A cysteine on a helix, with a methionine beside it, lies in the middle of this site on 2-amino-4-hydroxy-6-hydroxymethyldihydropteridine pyrophosphokinase from Segatella. The binder is a nanobody of 114 residues. Every structure and binding outcome here is computed, and none is measured.

Target sequence: MILIMKTRTKVIIAIGSNRNQEENVLKAHEHLSCMFRNSLFGPRMWTEPIGLENSDKFLNQVMLGETICSKKSVLAALRSVEQGCGRRIRGPYRKVDVPLDLDLLLYGDEKLHESEWERDYIQSSISYLEEKDAKRDRKYLR

Starting nanobody: DVQLQESGGGLVQAGGSLRLSCAASGSLLSFFAVGWWRQAPGKEREFVARIIGARLTDLADSVKGRFTISIDSAENTLALQMNRLKPEDTAVYYCFALKEELYWGQGTQVTVSS

The predicted pose of the binder on its target:
Amino acid sequence: MILIMKTRTKVIIAIGSNRNQEENVLKAHEHLSCMFRNSLFGPRMWTEPIGLENSDKFLNQVMLGETICSKKSVLAALRSVEQGCGRRIRGPYRKVDVPLDLDLLLYGDEKLHESEWERDYIQSSISYLEEKDAKRDRKYLR
Amino acid sequence: DVQLQESGGGLVQAGGSLRLSCAASGSLLSFFAVGWWRQAPGKEREFVARIIGARLTDLADSVKGRFTISIDSAENTLALQMNRLKPEDTAVYYCFALKEELYWGQGTQVTVSS
Repeated sequence: MILIMKTRTKVIIAIGSNRNQEENVLKAHEHLSCMFRNSLFGPRMWTEPIGLENSDKFLNQVMLGETICSKKSVLAALRSVEQGCGRRIRGPYRKVDVPLDLDLLLYGDEKLHESEWERDYIQSSISYLEEKDAKRDRKYLR
Repeated sequence: DVQLQESGGGLVQAGGSLRLSCAASGSLLSFFAVGWWRQAPGKEREFVARIIGARLTDLADSVKGRFTISIDSAENTLALQMNRLKPEDTAVYYCFALKEELYWGQGTQVTVSS
């Protein structure tokens, strides 16, 4: 008798916010924990806004987790969470306002937002998470 | 605005069973995910079970084979059937529903005595 297990797809999600950053990143943490299985969260990191003249500092975090959902469903769910943190409205002074940005960086073997993979905080966070995941004896079920 | 209300908690002997229920003011079928988390005194909240897209069930390893999660669409309630309870299952159990916002119930106490 063969035990059939559901296929779980590895995901990596970048979290960013430049408005109410600690509250919005905590909100993202709670939402993502309810969406994904075996979620691991990296260290929170403050960065200066690169290439943005009128923006507050970003608070960032990376999550590694698993899903049994399609990429389309994951993207739709992430968009819904972003909408819950408020609208991205450009102010009268051209201030860049990002209440919450959730970027799917990896879905299975597929990399997305490839330019973000070059960022130092992304690379260090992924290395941290891969080490923690390895200690947990992670597996991909097919 | 969605309101969630848990019921069915209580005191039970180890090895016994309880059935938790979560009534919702909005359709449970419309959420990306609905489910249960629990928190024991002095510990962090931990995932118990969820239903994704009203169809895909997912359970924590610690409760697999003992707990079953289901939606009664006619009654618009989420149920958690808990069998072969252990003292380690003692916690406040919270219902959640996730869409644009994450909604939580107020919690129901489950106490499993040895």

Numbering runs sequentially along each chain and follows no antibody scheme. Each step modifies the running best, initially the starting nanobody.

## Step 1: positions 32 and 57

We change F to V at position 32 in CDR1 and T to Y at position 57 in CDR2. F32 rests on target M35 and A77, while T57 grazes target K6. The pair is predicted to make binding far worse and is dropped. No reliable pose emerges, so the contacts cannot tell us which substitution is responsible.

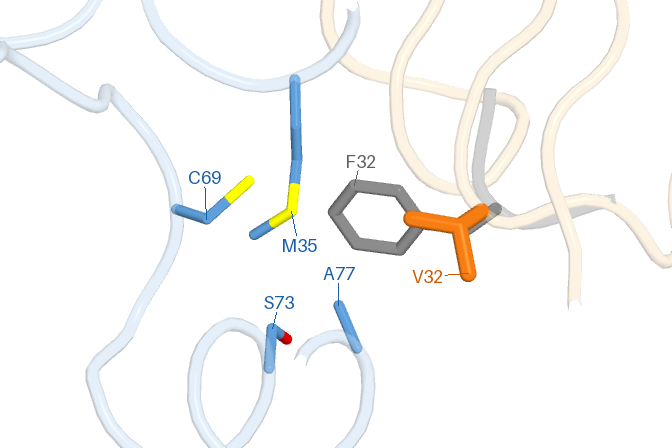
F to V at position 32, with the old side chain gray, the new one orange and target M35, C69, S73 and A77 blue. Dashes in these pictures mark polar contacts in a single prediction; only those that persist from model to model count as bonds in the text.

## Step 2: position 101

In CDR3, E101 forms a salt bridge with target K27. With E to Q at position 101, the binder is expected to bind far less avidly, so we keep the start. Glutamine only brushes target H31. In this version of the loop, the lost charge pair apparently goes uncompensated.

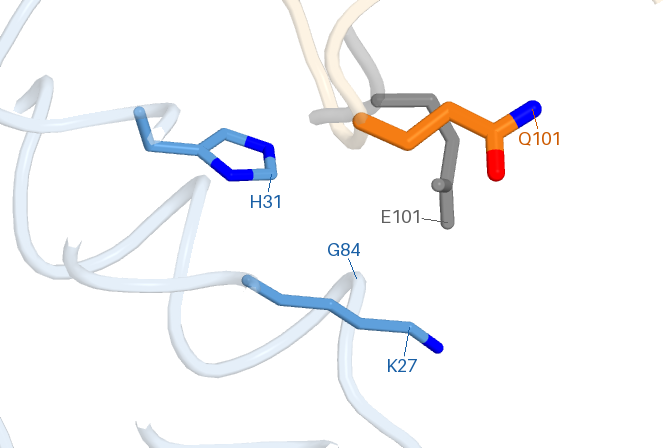
E to Q at position 101, with target K27, H31 and G84.

## Step 3: position 100

Next comes E to R at position 100, where the binder's backbone hydrogen-bonds to target S80. The computed outcome is negative for binding, and the substitution is discarded. Arginine hydrogen-bonds to target Q83 and lies against Q83 and G84, perhaps a poor exchange for the S80 bond.

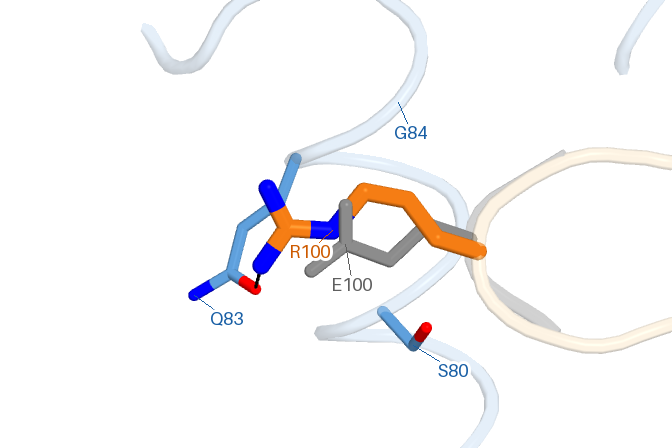
E to R at position 100, with target S80, Q83 and G84.

## Step 4: positions 99 and 100

We combine K to G at position 99 with E to S at position 100. K99 skims target S80, the hydrogen-bond partner of E100. From what the model says, the pair likely enhances binding, and it joins the running best.

S100 keeps the backbone bond, and G99 lightly meets target H31, S80 and V81. Binder R50 gains a hydrogen bond to the target's M35 backbone, while binder D61 loses its salt bridge with target R37. Smaller residues may help CDR3 settle, though neither earns the credit alone.

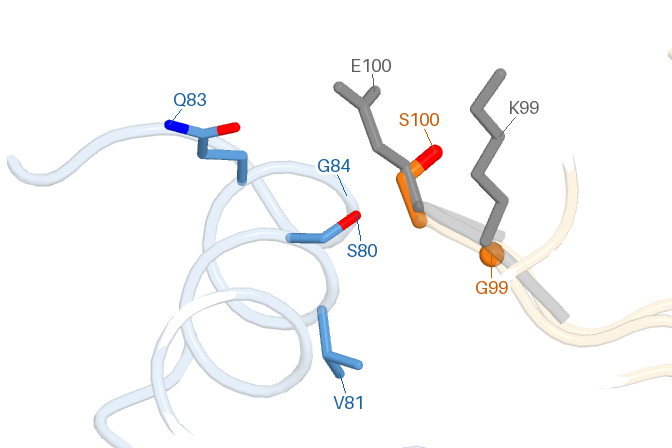
K to G at position 99 and E to S at position 100, with target S80, V81, Q83 and G84.

## Step 5: positions 52 and 101

Consider I to L at position 52 and E to Q at position 101. In CDR2, I52 sits against target I68 and C69, while E101 still pairs with target K27. Predicted affinity is raised, and both substitutions carry forward.

L52 keeps the same partners, and Q101 now hydrogen-bonds to the target's G84 backbone. Binder F32 shifts from target M35 toward A76 and S80. The glutamine that hurt in step 2 may suit the altered CDR3, or leucine may outweigh its cost.

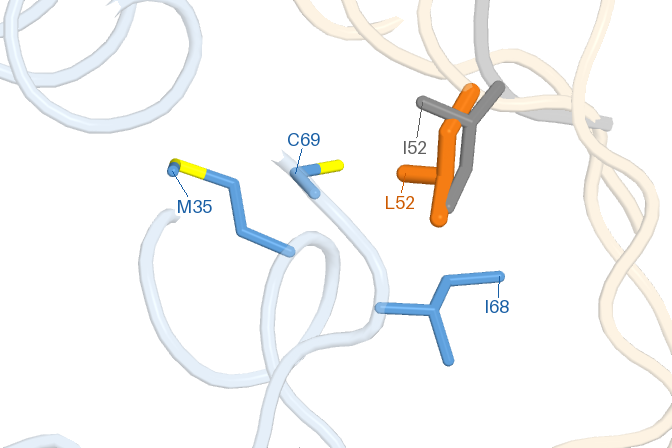
I to L at position 52, with target M35, I68 and C69.

## Step 6: positions 50 and 56

Within CDR2 we change R to G at position 50 and L to Q at position 56. R50 hydrogen-bonds to the target's C34 backbone, and L56 grazes target I68. The variant is predicted to bind about the same and is set aside. G50 has no stable contact, but Q56 lies against target K6 and I68, so loss and gain may cancel.

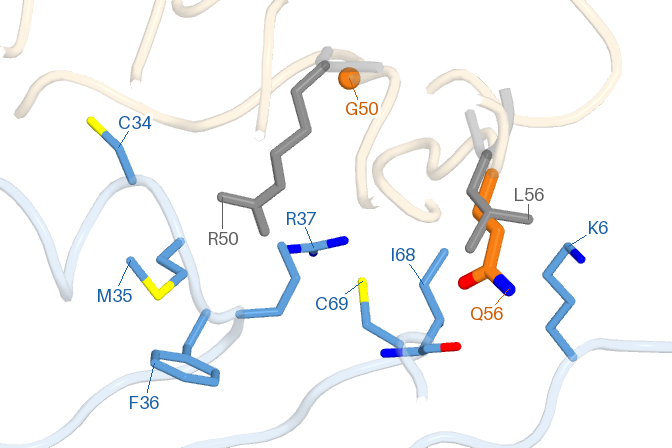
R to G at position 50 and L to Q at position 56, with target residues including K6, C34 and I68.

## Step 7: position 32

Binder F32 now covers target A76, A77 and S80. With F to M at position 32, the modelled binder may well bind far less avidly, so phenylalanine stays. Methionine retains only A77, and binder Q101 loses its bond to target G84. A flexible chain probably cannot replace a broad, rigid ring against this helix.

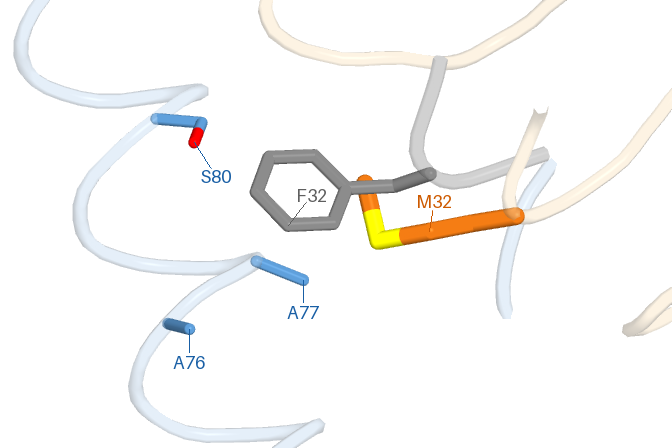
F to M at position 32, with target A76, A77 and S80.

## Step 8: positions 58 and 99

We try D to L at position 58 and G to L at position 99. D58 forms a salt bridge with target R37 and contacts I68, while G99 skims target S80 and V81. The computed outcome is strongly negative for binding, and both are dropped. Without a dependable pose, a lost charge pair and a crowded CDR3 remain guesses.

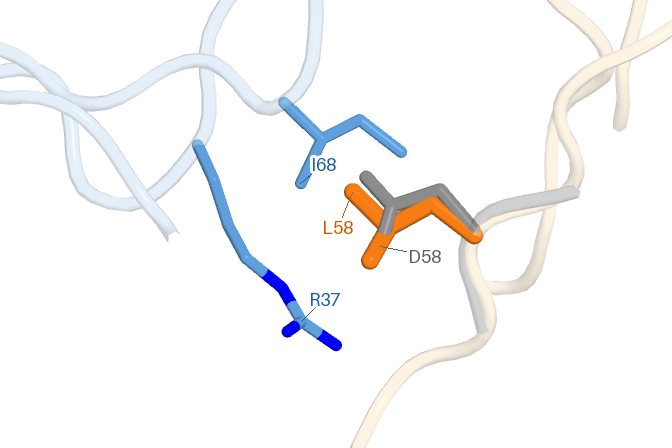
D to L at position 58, laid onto the earlier design's pose, with target R37 and I68.

## Step 9: position 56

The substitution is L to P at position 56, where leucine just reaches target I68. According to the model, it likely diminishes binding, so leucine remains. Proline settles against I68 as binder D58 loses that contact. These shifts explain little, and proline may instead strain the CDR2 backbone.

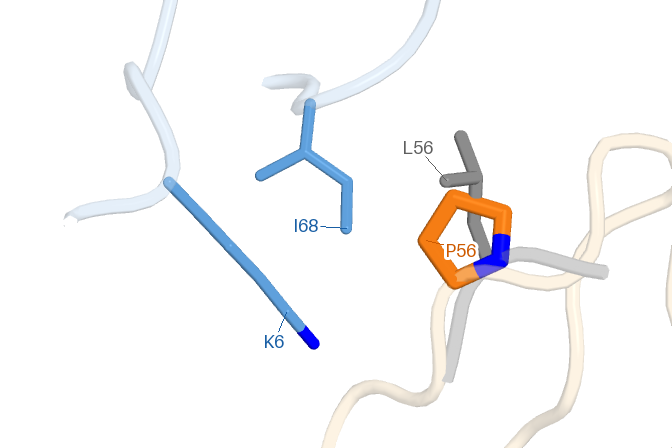
L to P at position 56, with target K6 and I68.

## Step 10: position 53

Consider G to E at position 53, a CDR2 site with no lasting target contact. Predicted affinity rises, and this becomes the running best. Glutamate hydrogen-bonds to target S73. Binder F32 moves from target A76 and S80 onto M35 and C69, and binder R50 regains its bond to the M35 backbone. The carboxylate plausibly adds an anchor at a serine beyond glycine's reach.

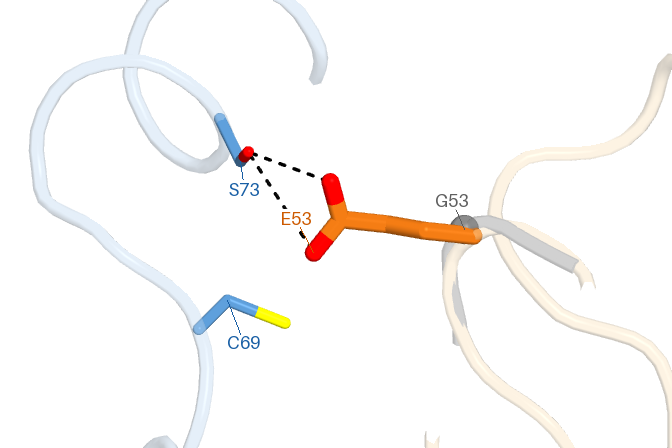
G to E at position 53, with target C69 and S73.

## Step 11: positions 96 and 102

In CDR3 we change F to M at position 96 and L to Y at position 102. Both old residues press on target C34, and L102 also meets target E30 and H31. The pair makes predicted binding far worse and is rejected. M96 still reaches C34, but Y102 keeps only E30 and H31. The fit around the cysteine may suffer from either substitution.

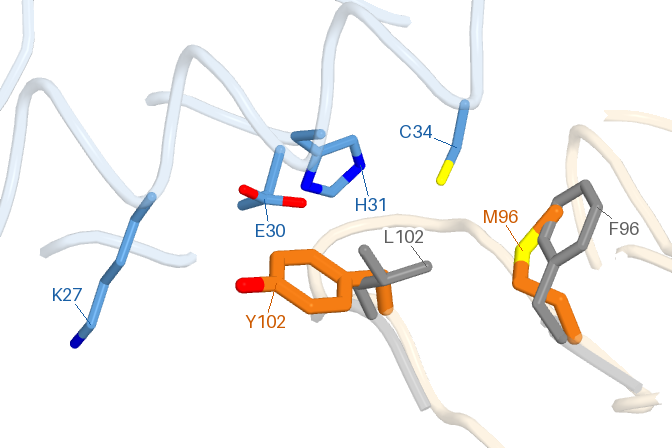
F to M at position 96 and L to Y at position 102, with target K27, E30, H31 and C34.

## Step 12: positions 52 and 96

Binder L52 touches target I68 and C69, and binder F96 touches target C34. With L to F at position 52 and F to W at position 96, the binder is expected to bind much as before, and neither is adopted. Both rings keep those partners, and F52 adds target M35. Larger hydrophobic residues seem to be tolerated here.

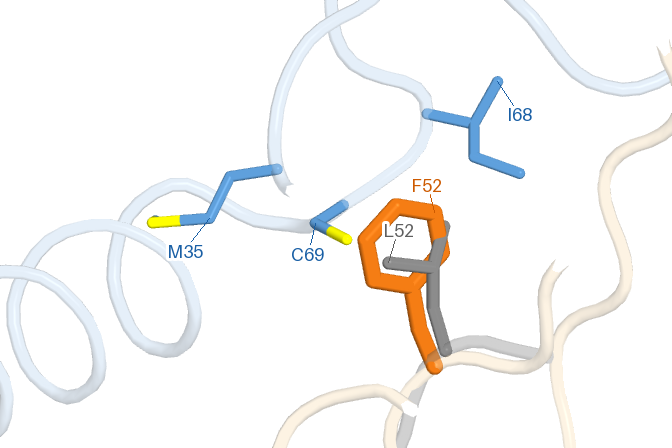
L to F at position 52, with target M35, I68 and C69.

## Step 13: positions 53 and 101

We shorten two side chains, E to D at position 53 and Q to N at position 101. The originals hydrogen-bond to target S73 and the G84 backbone, respectively. The computed outcome is roughly flat, and the running best stands. D53 still bonds to S73, whereas N101 only brushes target H31 and G84, suggesting that the G84 bond is dispensable here.

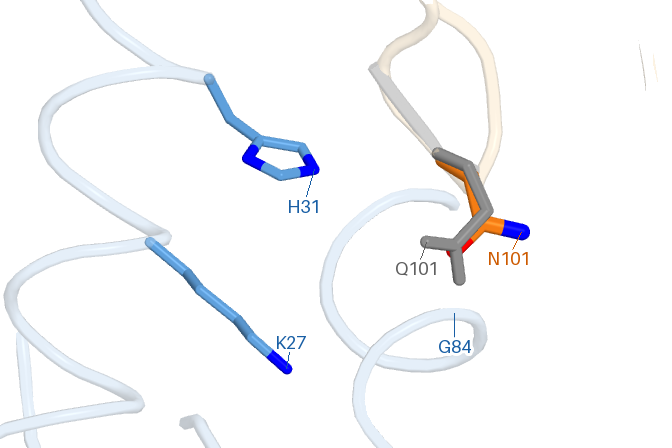
Q to N at position 101, with target K27, H31 and G84.

## Step 14: position 50

Now take R to H at position 50. Arginine bonds to the target backbone at C34 and M35 and lies along F36 and R37. The model says this likely has little effect on binding, and arginine is retained. Histidine preserves the C34 bond and the R37 contact, so arginine's extra reach appears unnecessary.

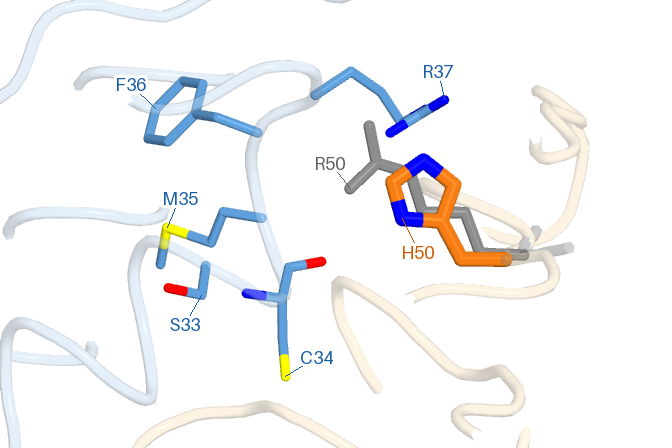
R to H at position 50, with target S33 through R37.

## Step 15: positions 50 and 96

Consider R to E at position 50 and F to K at position 96, whose old residues both contact target C34. Predicted affinity is sharply lowered, and the pair is discarded.

E50 forms a salt bridge with target R37, while binder D58 loses its own. K96 touches C34 and bonds to its backbone, but brings positive charge near R37. Repulsion, a charge in a nonpolar patch and the displaced salt bridge could each contribute.

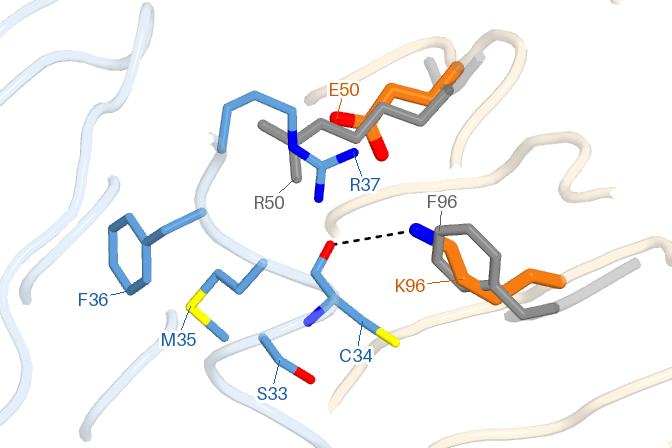
R to E at position 50 and F to K at position 96, with target S33 through R37.

## Step 16: position 59

We change L to F at position 59, where the CDR2 backbone hydrogen-bonds to target R37. This leaves predicted binding about the same and is not kept. The bond persists, presumably because it does not involve the binder's side chain.

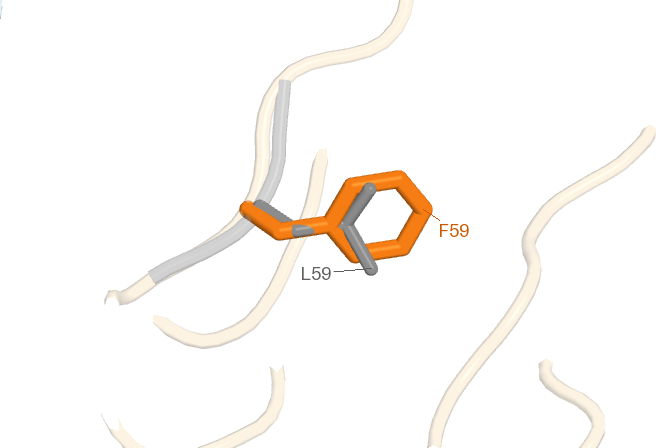
L to F at position 59, with no target residue near enough to draw.

## Step 17: positions 33 and 98

In CDR1, A33 grazes target C34, and in CDR3, L98 nestles among target H31, C34 and M35. With A to S at position 33 and L to I at position 98, the modelled binder may well bind far less avidly, so neither stays. Binder S33 makes no persistent contact, and I98 loses H31. Isoleucine's branching near the backbone may fit poorly, or serine may be too polar.

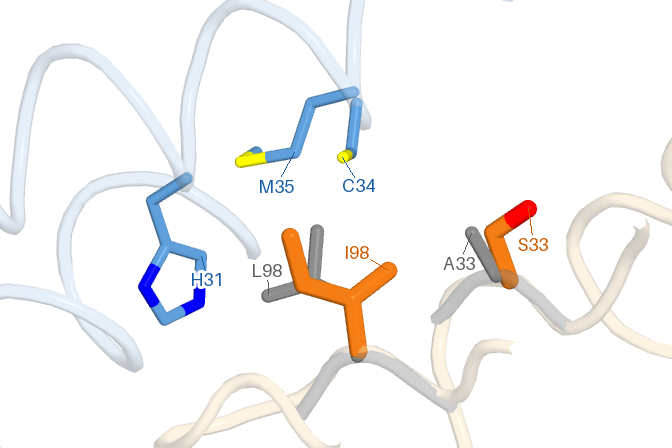
A to S at position 33 and L to I at position 98, with target H31, C34 and M35.

## Step 18: positions 52 and 101

We try L to D at position 52 and Q to T at position 101. L52 rests on target I68 and C69, and Q101 bonds to the target's G84 backbone. The computed outcome is strongly negative, and both are dropped. D52 leaves its patch for a salt bridge with target R37, and T101 has no regular partner. Lost hydrophobic packing is a plausible cause, though threonine may contribute.

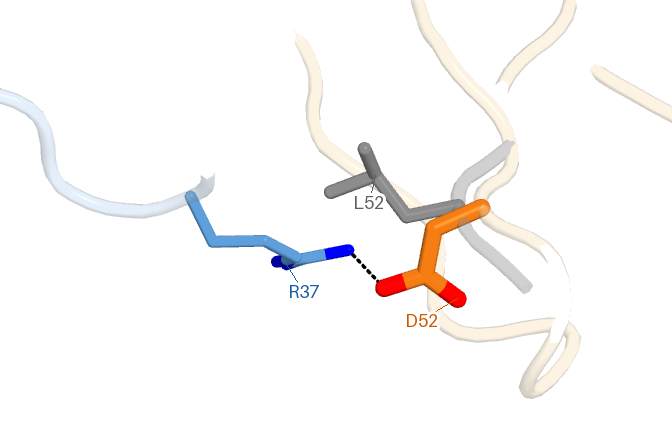
L to D at position 52, with the old binder laid onto the new pose beside target R37.

## What the predictions favor

The best design comes from step 10 and is predicted to bind far better than the start. It carries I to L at position 52, G to E at position 53, K to G at position 99, E to S at position 100 and E to Q at position 101.

Final sequence: DVQLQESGGGLVQAGGSLRLSCAASGSLLSFFAVGWWRQAPGKEREFVARILEARLTDLADSVKGRFTISIDSAENTLALQMNRLKPEDTAVYYCFALGSQLYWGQGTQVTVSS

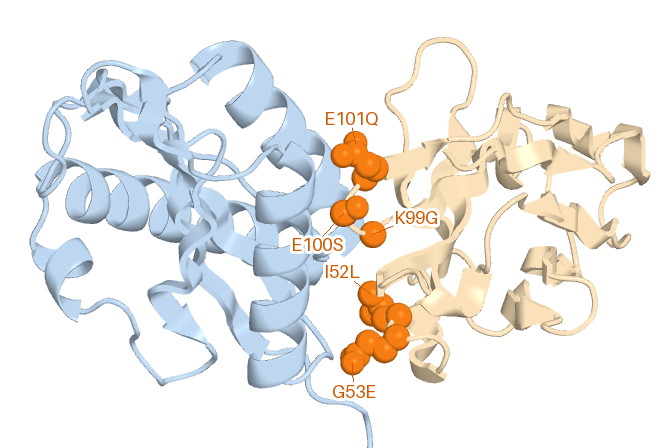
The final complex, with the target pale blue, the binder pale orange and side chains that differ from the start as orange spheres.

The predictions favor a hydrophobic cover over target C34 and its helix, built from binder F96, L98, L102 and W104. They also favor phenylalanine at binder position 32, against target M35, C69 and A77, and a nonpolar residue at position 52, against target I68 and C69.

Around this core, the preferred binder has an acidic residue at position 53 for target S73, retains D58 opposite target R8 and R37, and pairs small residues at positions 99 and 100. Positions 50 and 59 allow some variety, while the preference at 101 seems to depend on the surrounding sequence.

The models disfavor methionine at binder position 32, proline at 56 and arginine at 100. Paired substitutions also suggest avoiding charge at 52 or 96 and leaving the leucines at 98 and 102 intact.